# Mutating an antibody against a Planctomycetia thioredoxin

The target is a thiol reductase thioredoxin from Planctomycetia: MIPQNVARDLVDDSLSYQDFLARHGSPGDIKNWTDVNESCSLSDEQADLLSSFSRQLHVVCIAGAWCGDCVRQGPILNHIASASDQINLLFIDRDALAEEFKATWTVCGGLRVPQVLFFNEDYQFLGHAGDRTITRYRKLARLALGDEAPINTSFDQSQKTVLEDWLEEFERIHLIARLSPRLRQKHAD

The starting binder is an antibody Fv: VH: EVKLVESGGDLVKPGGSLKLSCAASGFKFDWLDMSWVRQTPDKRLEWVATITSGGGDTYYPDSVKGRFTISRDNAKNTLYLQMSSLKSEDTAMYYCARLTLLTTGNLKYWGQGTTVTVSS VL: DIELTQSPSSLTVTAGEKVTMSCKSSQSIPVDKNGNAYLTWYQQKPGQPPKLLIYWVDLRKSGVPDRFTGSGSGRDFTLTISSVQAEDLAVYYCQNSDPSGQTFGAGTKLELK

The two are predicted to dock like this:
Amino acid sequence: MIPQNVARDLVDDSLSYQDFLARHGSPGDIKNWTDVNESCSLSDEQADLLSSFSRQLHVVCIAGAWCGDCVRQGPILNHIASASDQINLLFIDRDALAEEFKATWTVCGGLRVPQVLFFNEDYQFLGHAGDRTITRYRKLARLALGDEAPINTSFDQSQKTVLEDWLEEFERIHLIARLSPRLRQKHAD
Amino acid sequence: EVKLVESGGDLVKPGGSLKLSCAASGFKFDWLDMSWVRQTPDKRLEWVATITSGGGDTYYPDSVKGRFTISRDNAKNTLYLQMSSLKSEDTAMYYCARLTLLTTGNLKYWGQGTTVTVSS
Amino acid sequence: DIELTQSPSSLTVTAGEKVTMSCKSSQSIPVDKNGNAYLTWYQQKPGQPPKLLIYWVDLRKSGVPDRFTGSGSGRDFTLTISSVQAEDLAVYYCQNSDPSGQTFGAGTKLELK
């Protein structure tokens, strides 16, 4: 559980997508993120969903500009955030974070990035996701384990993209905030 | 709201000892690095000590190294500065300061200070 | 030790004027692994503790008005206030904020006529 005051500090100490790359990225890192960003696009339906968001979200990505998983996913997050004026996407460098704070986000014993933290307009925690989506893990499991990989191989699951996984997560997170009785009362909707 | 409240400032003779405390609230104390900074009567700022969030590392300038010890009790949300072998040049307003979530020397929040006067 | 020299020691200006103040270091300010220099600016109003304004040379802390601009590199750094307001009356300090060895300049006092 992240207290609201920690969430405020985290948001206040985090950088925009562009500023994060400018402050922490090598020229090669910036090129890699830019290449992925240029290859990513939203369909009209996906953009319409995001534009319909009516609750402000603070979204903080604990990242490393050098990290391949951040290169793959950071630009996706940037496209999603750019499609909604309700999504405040920010990045903070893992290696610059205080040791006790980043130890909270270990995954299977490691400080894996990206770790994406979601907060509502009042800085209350909505959830977190990372280091990878289920689609990416299925791909890696097939490469490492072959036919014995313990993964869902149904047709519907095999057609999903990492972008679609993130869109589902943002939709789920927004619905938590949209359906909150307290926030419905606050917004009179 | 972040609050830092220093206490323990006093009049002390040269060679004496004093322990300062800083009660912290409004944030998760055990996740943030903390510092002591002093302001001398001529209004100059001097960094005195830094301690990491877990208490594992401490840093001091040469002017106080060996005489001052920074410590923290994360269960009590309290920062300490143990001062010994006090000198007249240690006379100052002592601030408790909290850093950002980043491991830099950026002092984001400051208390109101506690005054230490070293004179015979 | 890195010594920081701030100039001028004081400034008296009319509201609305542009002011520039200097912070010069005895050695190049340490940088992180990405080349971001540990140069920070604070504002201290009378009777108050210092307040963080700018870090990494030119990055404004959230909530700091955009009339405050930091610049510089190496050994030479500048804080500029594009149009001074009454609430800007303060002493401004620069800091080498390298976590292992921090030092402060002596300050520049800003006063209004």

The site spans the target's helical residues between N5 and H24 and a second stretch from I92 to F101, both rich in acidic side chains. HC and LC mark the binder's heavy and light chains, each numbered sequentially; residues without a chain label belong to the target. All structures and binding outcomes here come from computation, not measurement.

## Trial 1: HC L102V and LC W56L

What follows from smaller side chains in CDR-H3 and CDR-L2?

Prediction: The variant is predicted to bind much more weakly than the start. HC L102 originally rests against I92 and A96, and LC W56 against R23 and H24. Lost nonpolar contact is a plausible cause, but the variant cannot be placed reliably.

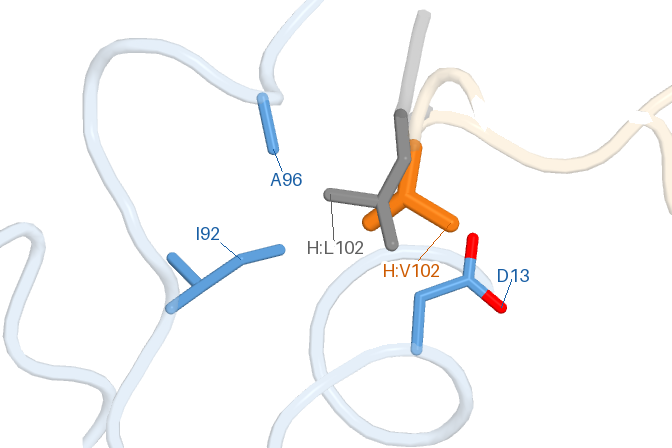
HC L102V near D13, I92 and A96, with the old side chain gray, the new one orange and target residues blue. Only one of the repeated predictions is pictured each time, with dashes for its possible hydrogen bonds; a bond that most other predictions lack is treated as absent in the text.

## Trial 2: LC K33E and LC D58N

What if CDR-L1 has a charge reversed and CDR-L2 has one removed?

Prediction: Much weaker binding is expected. The original residues form salt bridges, LC K33 with D95 and LC D58 with R23. Neither replacement offers the complementary charge, and the modelled arrangement becomes uncertain.

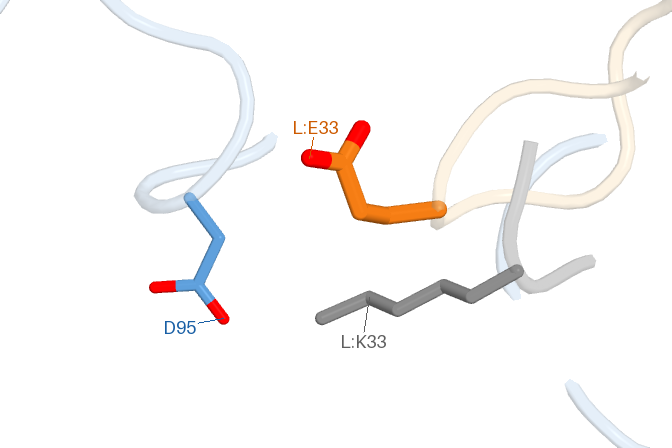
LC K33E near D95, overlaid on the earlier design's pose.

## Trial 3: HC T103P and LC K33D

How does proline in CDR-H3 combine with aspartate in CDR-L1?

Prediction: Predicted binding is about unchanged. Proline, lacking a backbone NH, trades hydrogen bonds to A96 for packing, while LC D33 loses the D95 salt bridge. That bridge therefore appears dispensable.

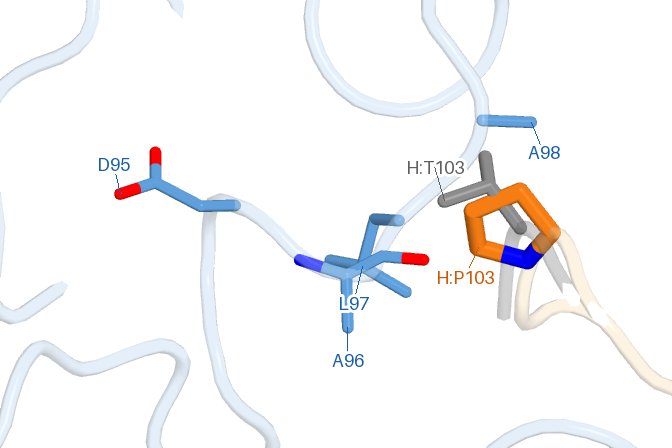
HC T103P beside D95, A96, L97 and A98.

## Trial 4: HC T103I and LC D58Q

What do isoleucine in CDR-H3 and glutamine in CDR-L2 bring?

Prediction: This pair is predicted to bind more weakly. HC I103 keeps the backbone-to-backbone bond with A96 and packs against A96, L97 and A98. LC Q58 only grazes R23, and the missing salt bridge may outweigh the added packing.

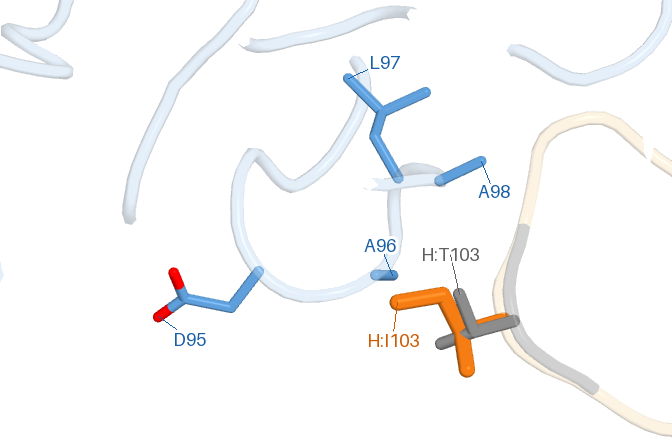
HC T103I beside D95, A96, L97 and A98.

## Trial 5: LC K33L and LC D58N

What happens when both light-chain positions become uncharged?

Prediction: The design is expected to bind much more weakly. Neither residue can make its former salt bridge, and no dependable complex emerges. Since trial 3 tolerates losing LC K33, suspicion falls on LC D58N, although it is never tested alone.

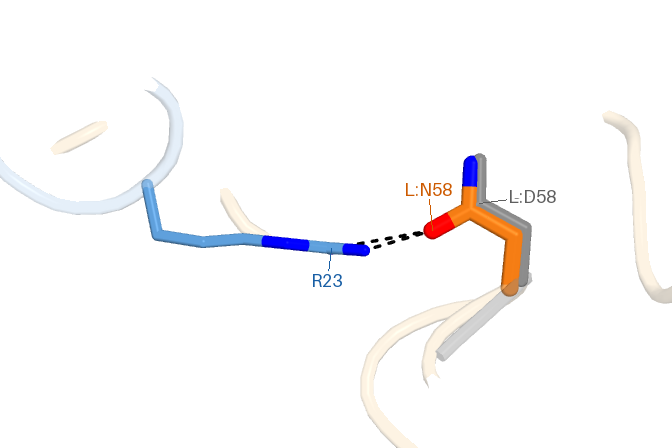
LC D58N near R23.

## Trial 6: HC L32I and LC N36D

How do a leucine isomer in CDR-H1 and an acid in CDR-L1 fare?

Prediction: Modelled binding is much weaker. HC L32 only brushes D9, whereas LC N36 hydrogen-bonds to the backbone of R23. Aspartate lacks the amide donor, which may matter, but the variant's geometry is too uncertain to tell.

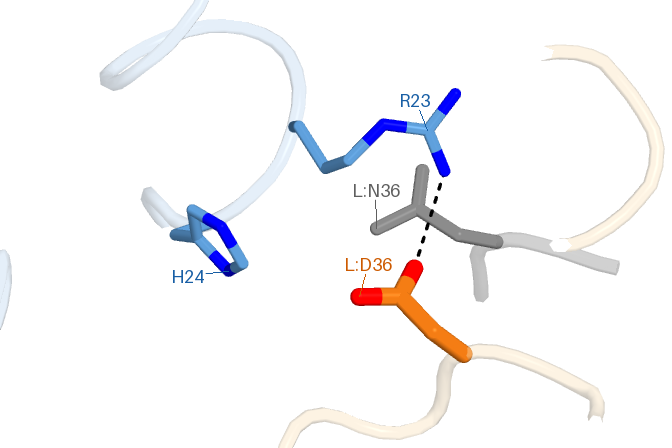
LC N36D near R23 and H24.

## Trial 7: HC L101M and LC W56Q

What comes of flexible side chains in CDR-H3 and CDR-L2?

Prediction: They are predicted to make the antibody bind more weakly. HC M101 reaches V6 but gives up leucine's contacts with L10, F101 and D13. LC Q56 scarcely meets R23, losing tryptophan's packing and backbone hydrogen bond. Either loss could be responsible.

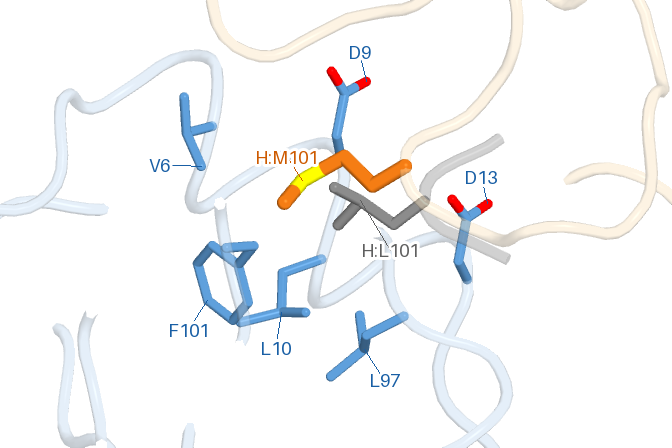
HC L101M among V6, D9, L10, D13, L97 and F101.

## Trial 8: HC L32F and LC N36D

What if the CDR-L1 aspartate accompanies a ring in CDR-H1?

Prediction: Weaker binding is computed. HC F32 gains packing on V6, though HC L101 loses its packing on D9. LC D36 swaps the backbone hydrogen bond for a salt bridge with R23, so an extra ion pair does not guarantee an advantage.

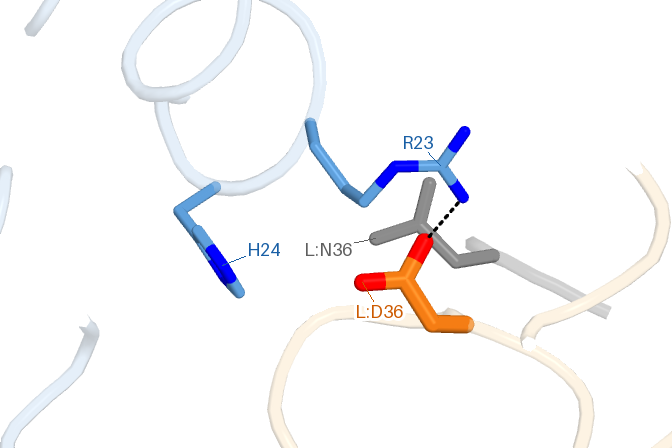
LC N36D beside R23 and H24.

## Trial 9: HC R98H and HC T103I

How does CDR-H3 respond to histidine and isoleucine together?

Prediction: Expected binding stays about the same. HC H98 loses arginine's salt bridge with D9, while HC I103 again lies against A96, L97 and A98. The effects may cancel, or both may be small. The starting design remains the running best.

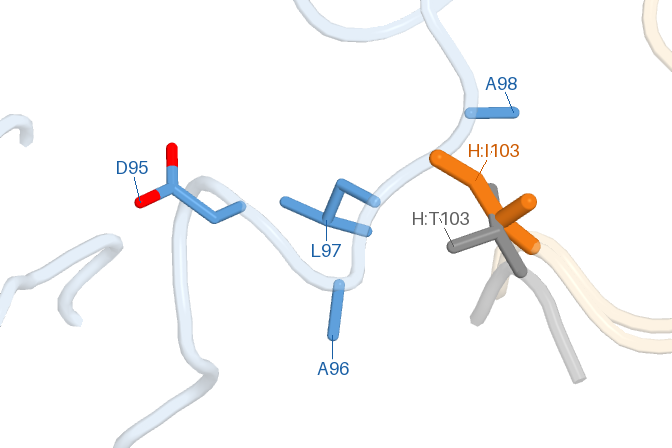
HC T103I beside D95, A96, L97 and A98.

## Trial 10: LC N34Y and LC G101S

What do tyrosine in CDR-L1 and serine in CDR-L3 change?

Prediction: The variant is predicted to bind more tightly and becomes the running best, carrying both mutations forward. LC Y34 keeps asparagine's contact with H24 and also reaches D93, with packing and a hydrogen bond. LC position 101 makes no lasting target contact before or after, so tyrosine is the likelier contributor.

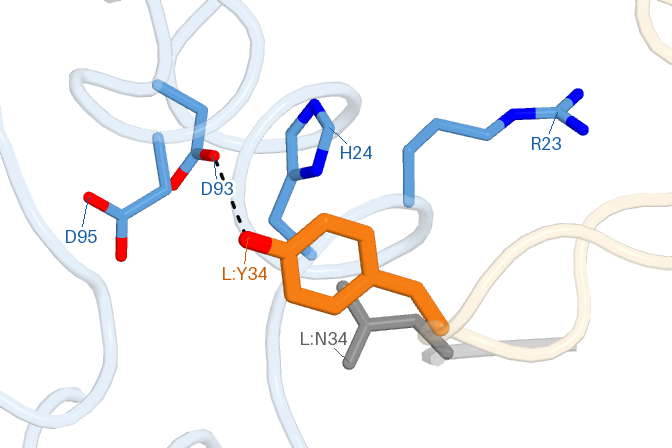
LC N34Y among R23, H24, D93 and D95.

## Trial 11: HC G54H and HC T100D

Where do histidine in CDR-H2 and aspartate in CDR-H3 lead?

Prediction: This design is expected to bind more weakly than the running best. HC H54, like glycine, hardly contacts E100. HC T100 packs against D13, and aspartate brings a second negative charge there, suggesting repulsion.

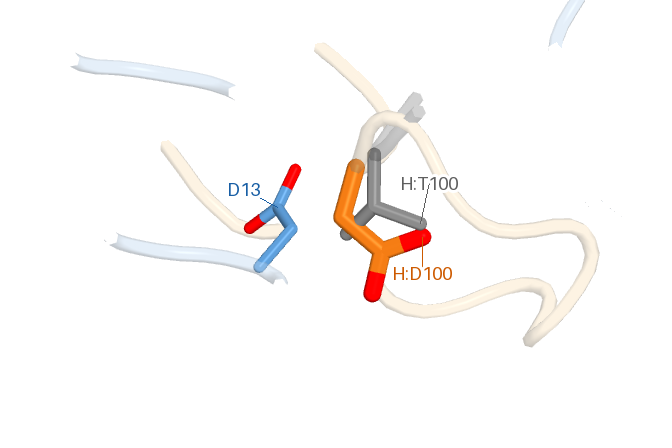
HC T100D near D13.

## Trial 12: HC T103S and LC W56F

What is the effect of trimming CDR-H3's threonine and CDR-L2's ring?

Prediction: Binding is modelled as weaker. HC S103 keeps only the backbone-to-backbone bond with A96. LC F56 retains the backbone bond to R23 but no longer packs on R23 or H24, hinting that this surface suits the broader indole.

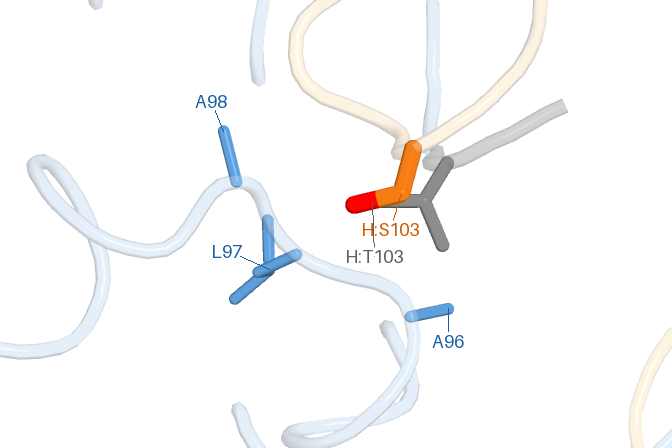
HC T103S beside A96, L97 and A98.

## Trial 13: HC T100S and LC Y34F

What if CDR-H3 sheds a methyl and CDR-L1 a hydroxyl?

Prediction: The pair is predicted to bind more weakly. HC S100 loses most contact with D13. LC F34 still packs against H24 and D93 but cannot hydrogen-bond to D93. Both small groups may contribute.

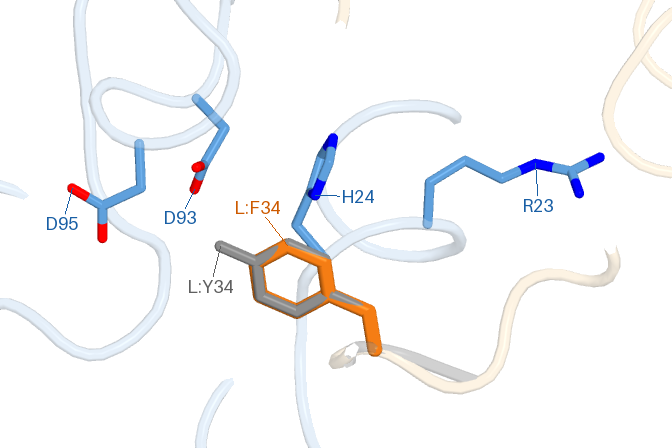
LC Y34F among R23, H24, D93 and D95.

## Trial 14: HC W31L and HC T103P

How does leucine in CDR-H1 pair with proline in CDR-H3?

Prediction: Tighter binding is predicted, and both mutations join the running best. HC L31 keeps tryptophan's contacts with V6 and F101 but drops E100 and T104. HC P103 again replaces hydrogen bonds to A96 with packing. The contacts do not explain the gain; proline may stiffen the loop.

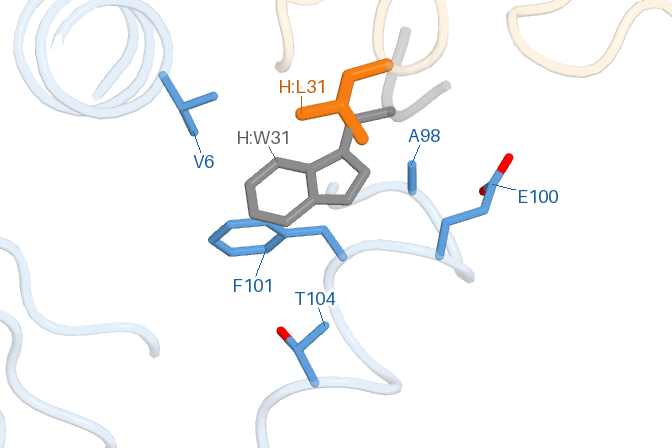
HC W31L among V6, A98, E100, F101 and T104.

## Trial 15: HC L31Q and HC T100L

What if CDR-H1 becomes more polar and CDR-H3 less so?

Prediction: The result is expected to bind more weakly. HC Q31 leaves V6 and only skims F101, consistent with a patch that prefers nonpolar partners. HC L100 packs against D13 as threonine does, but HC L101 loses its packing on D9.

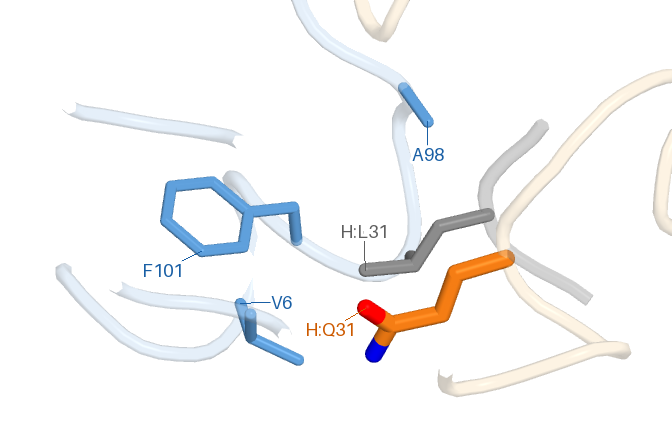
HC L31Q near V6, A98 and F101.

## Trial 16: HC L99G and HC L102I

What do glycine and isoleucine do within CDR-H3?

Prediction: The variant is predicted to bind more tightly, and both mutations are kept. HC I102 packs against I92 and A96, whereas leucine in the preceding best touches L15 and I92. HC position 99 has no stable target contact either way, but glycine may let the loop resettle. HC L101 gains a backbone bond with A98, and HC P103 shifts from A96 to A98.

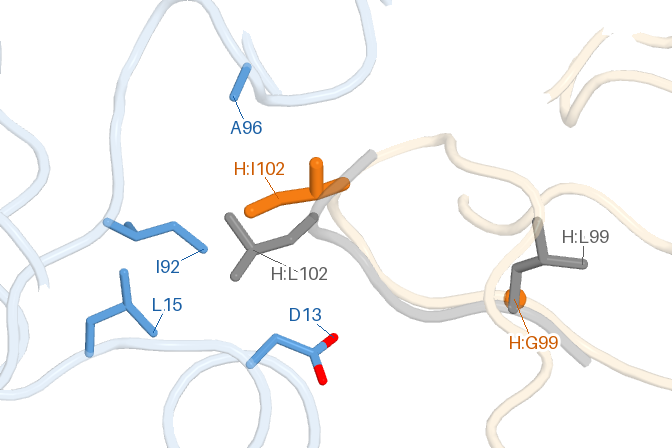
HC L102I and HC L99G with D13, L15, I92 and A96.

## The overall best design

Trial 16 gives the overall best, predicted to bind much more tightly than the start: VH: EVKLVESGGDLVKPGGSLKLSCAASGFKFDLLDMSWVRQTPDKRLEWVATITSGGGDTYYPDSVKGRFTISRDNAKNTLYLQMSSLKSEDTAMYYCARGTLIPTGNLKYWGQGTTVTVSS VL: DIELTQSPSSLTVTAGEKVTMSCKSSQSIPVDKYGNAYLTWYQQKPGQPPKLLIYWVDLRKSGVPDRFTGSGSGRDFTLTISSVQAEDLAVYYCQNSDPSSQTFGAGTKLELK

It carries HC W31L, L99G, L102I and T103P, with LC N34Y and G101S, and its interface is modelled with confidence.

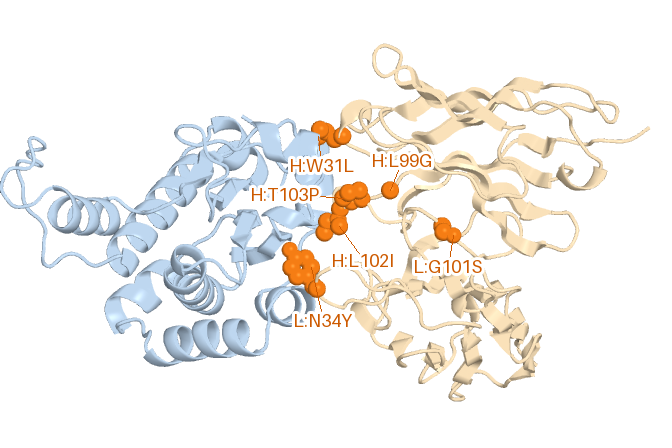
The final complex, with the target pale blue, the binder pale orange and mutated side chains as orange spheres.

## What this target wants from a binder

The predictions favor aliphatic side chains at HC L31 against V6 and F101, HC L101 against D9 and L10, and HC I102 against I92 and A96. HC P103 fits beside A98, with glycine at HC position 99. Around R23 and H24, they favor the large ring of LC W56, the negative charge of LC D58, the amide of LC N36, and LC Y34, whose hydroxyl can reach D93.

Positive charges from HC R98, HC K108 and LC K61 meet the acidic D9, D12 and D13, although the HC R98 bridge appears negotiable, as does LC K33's to D95. The predictions argue for keeping HC T100, and against an acid beside D13, neutralizing LC D58 or shrinking LC W56. Because every trial pairs two mutations, these individual preferences remain inferences.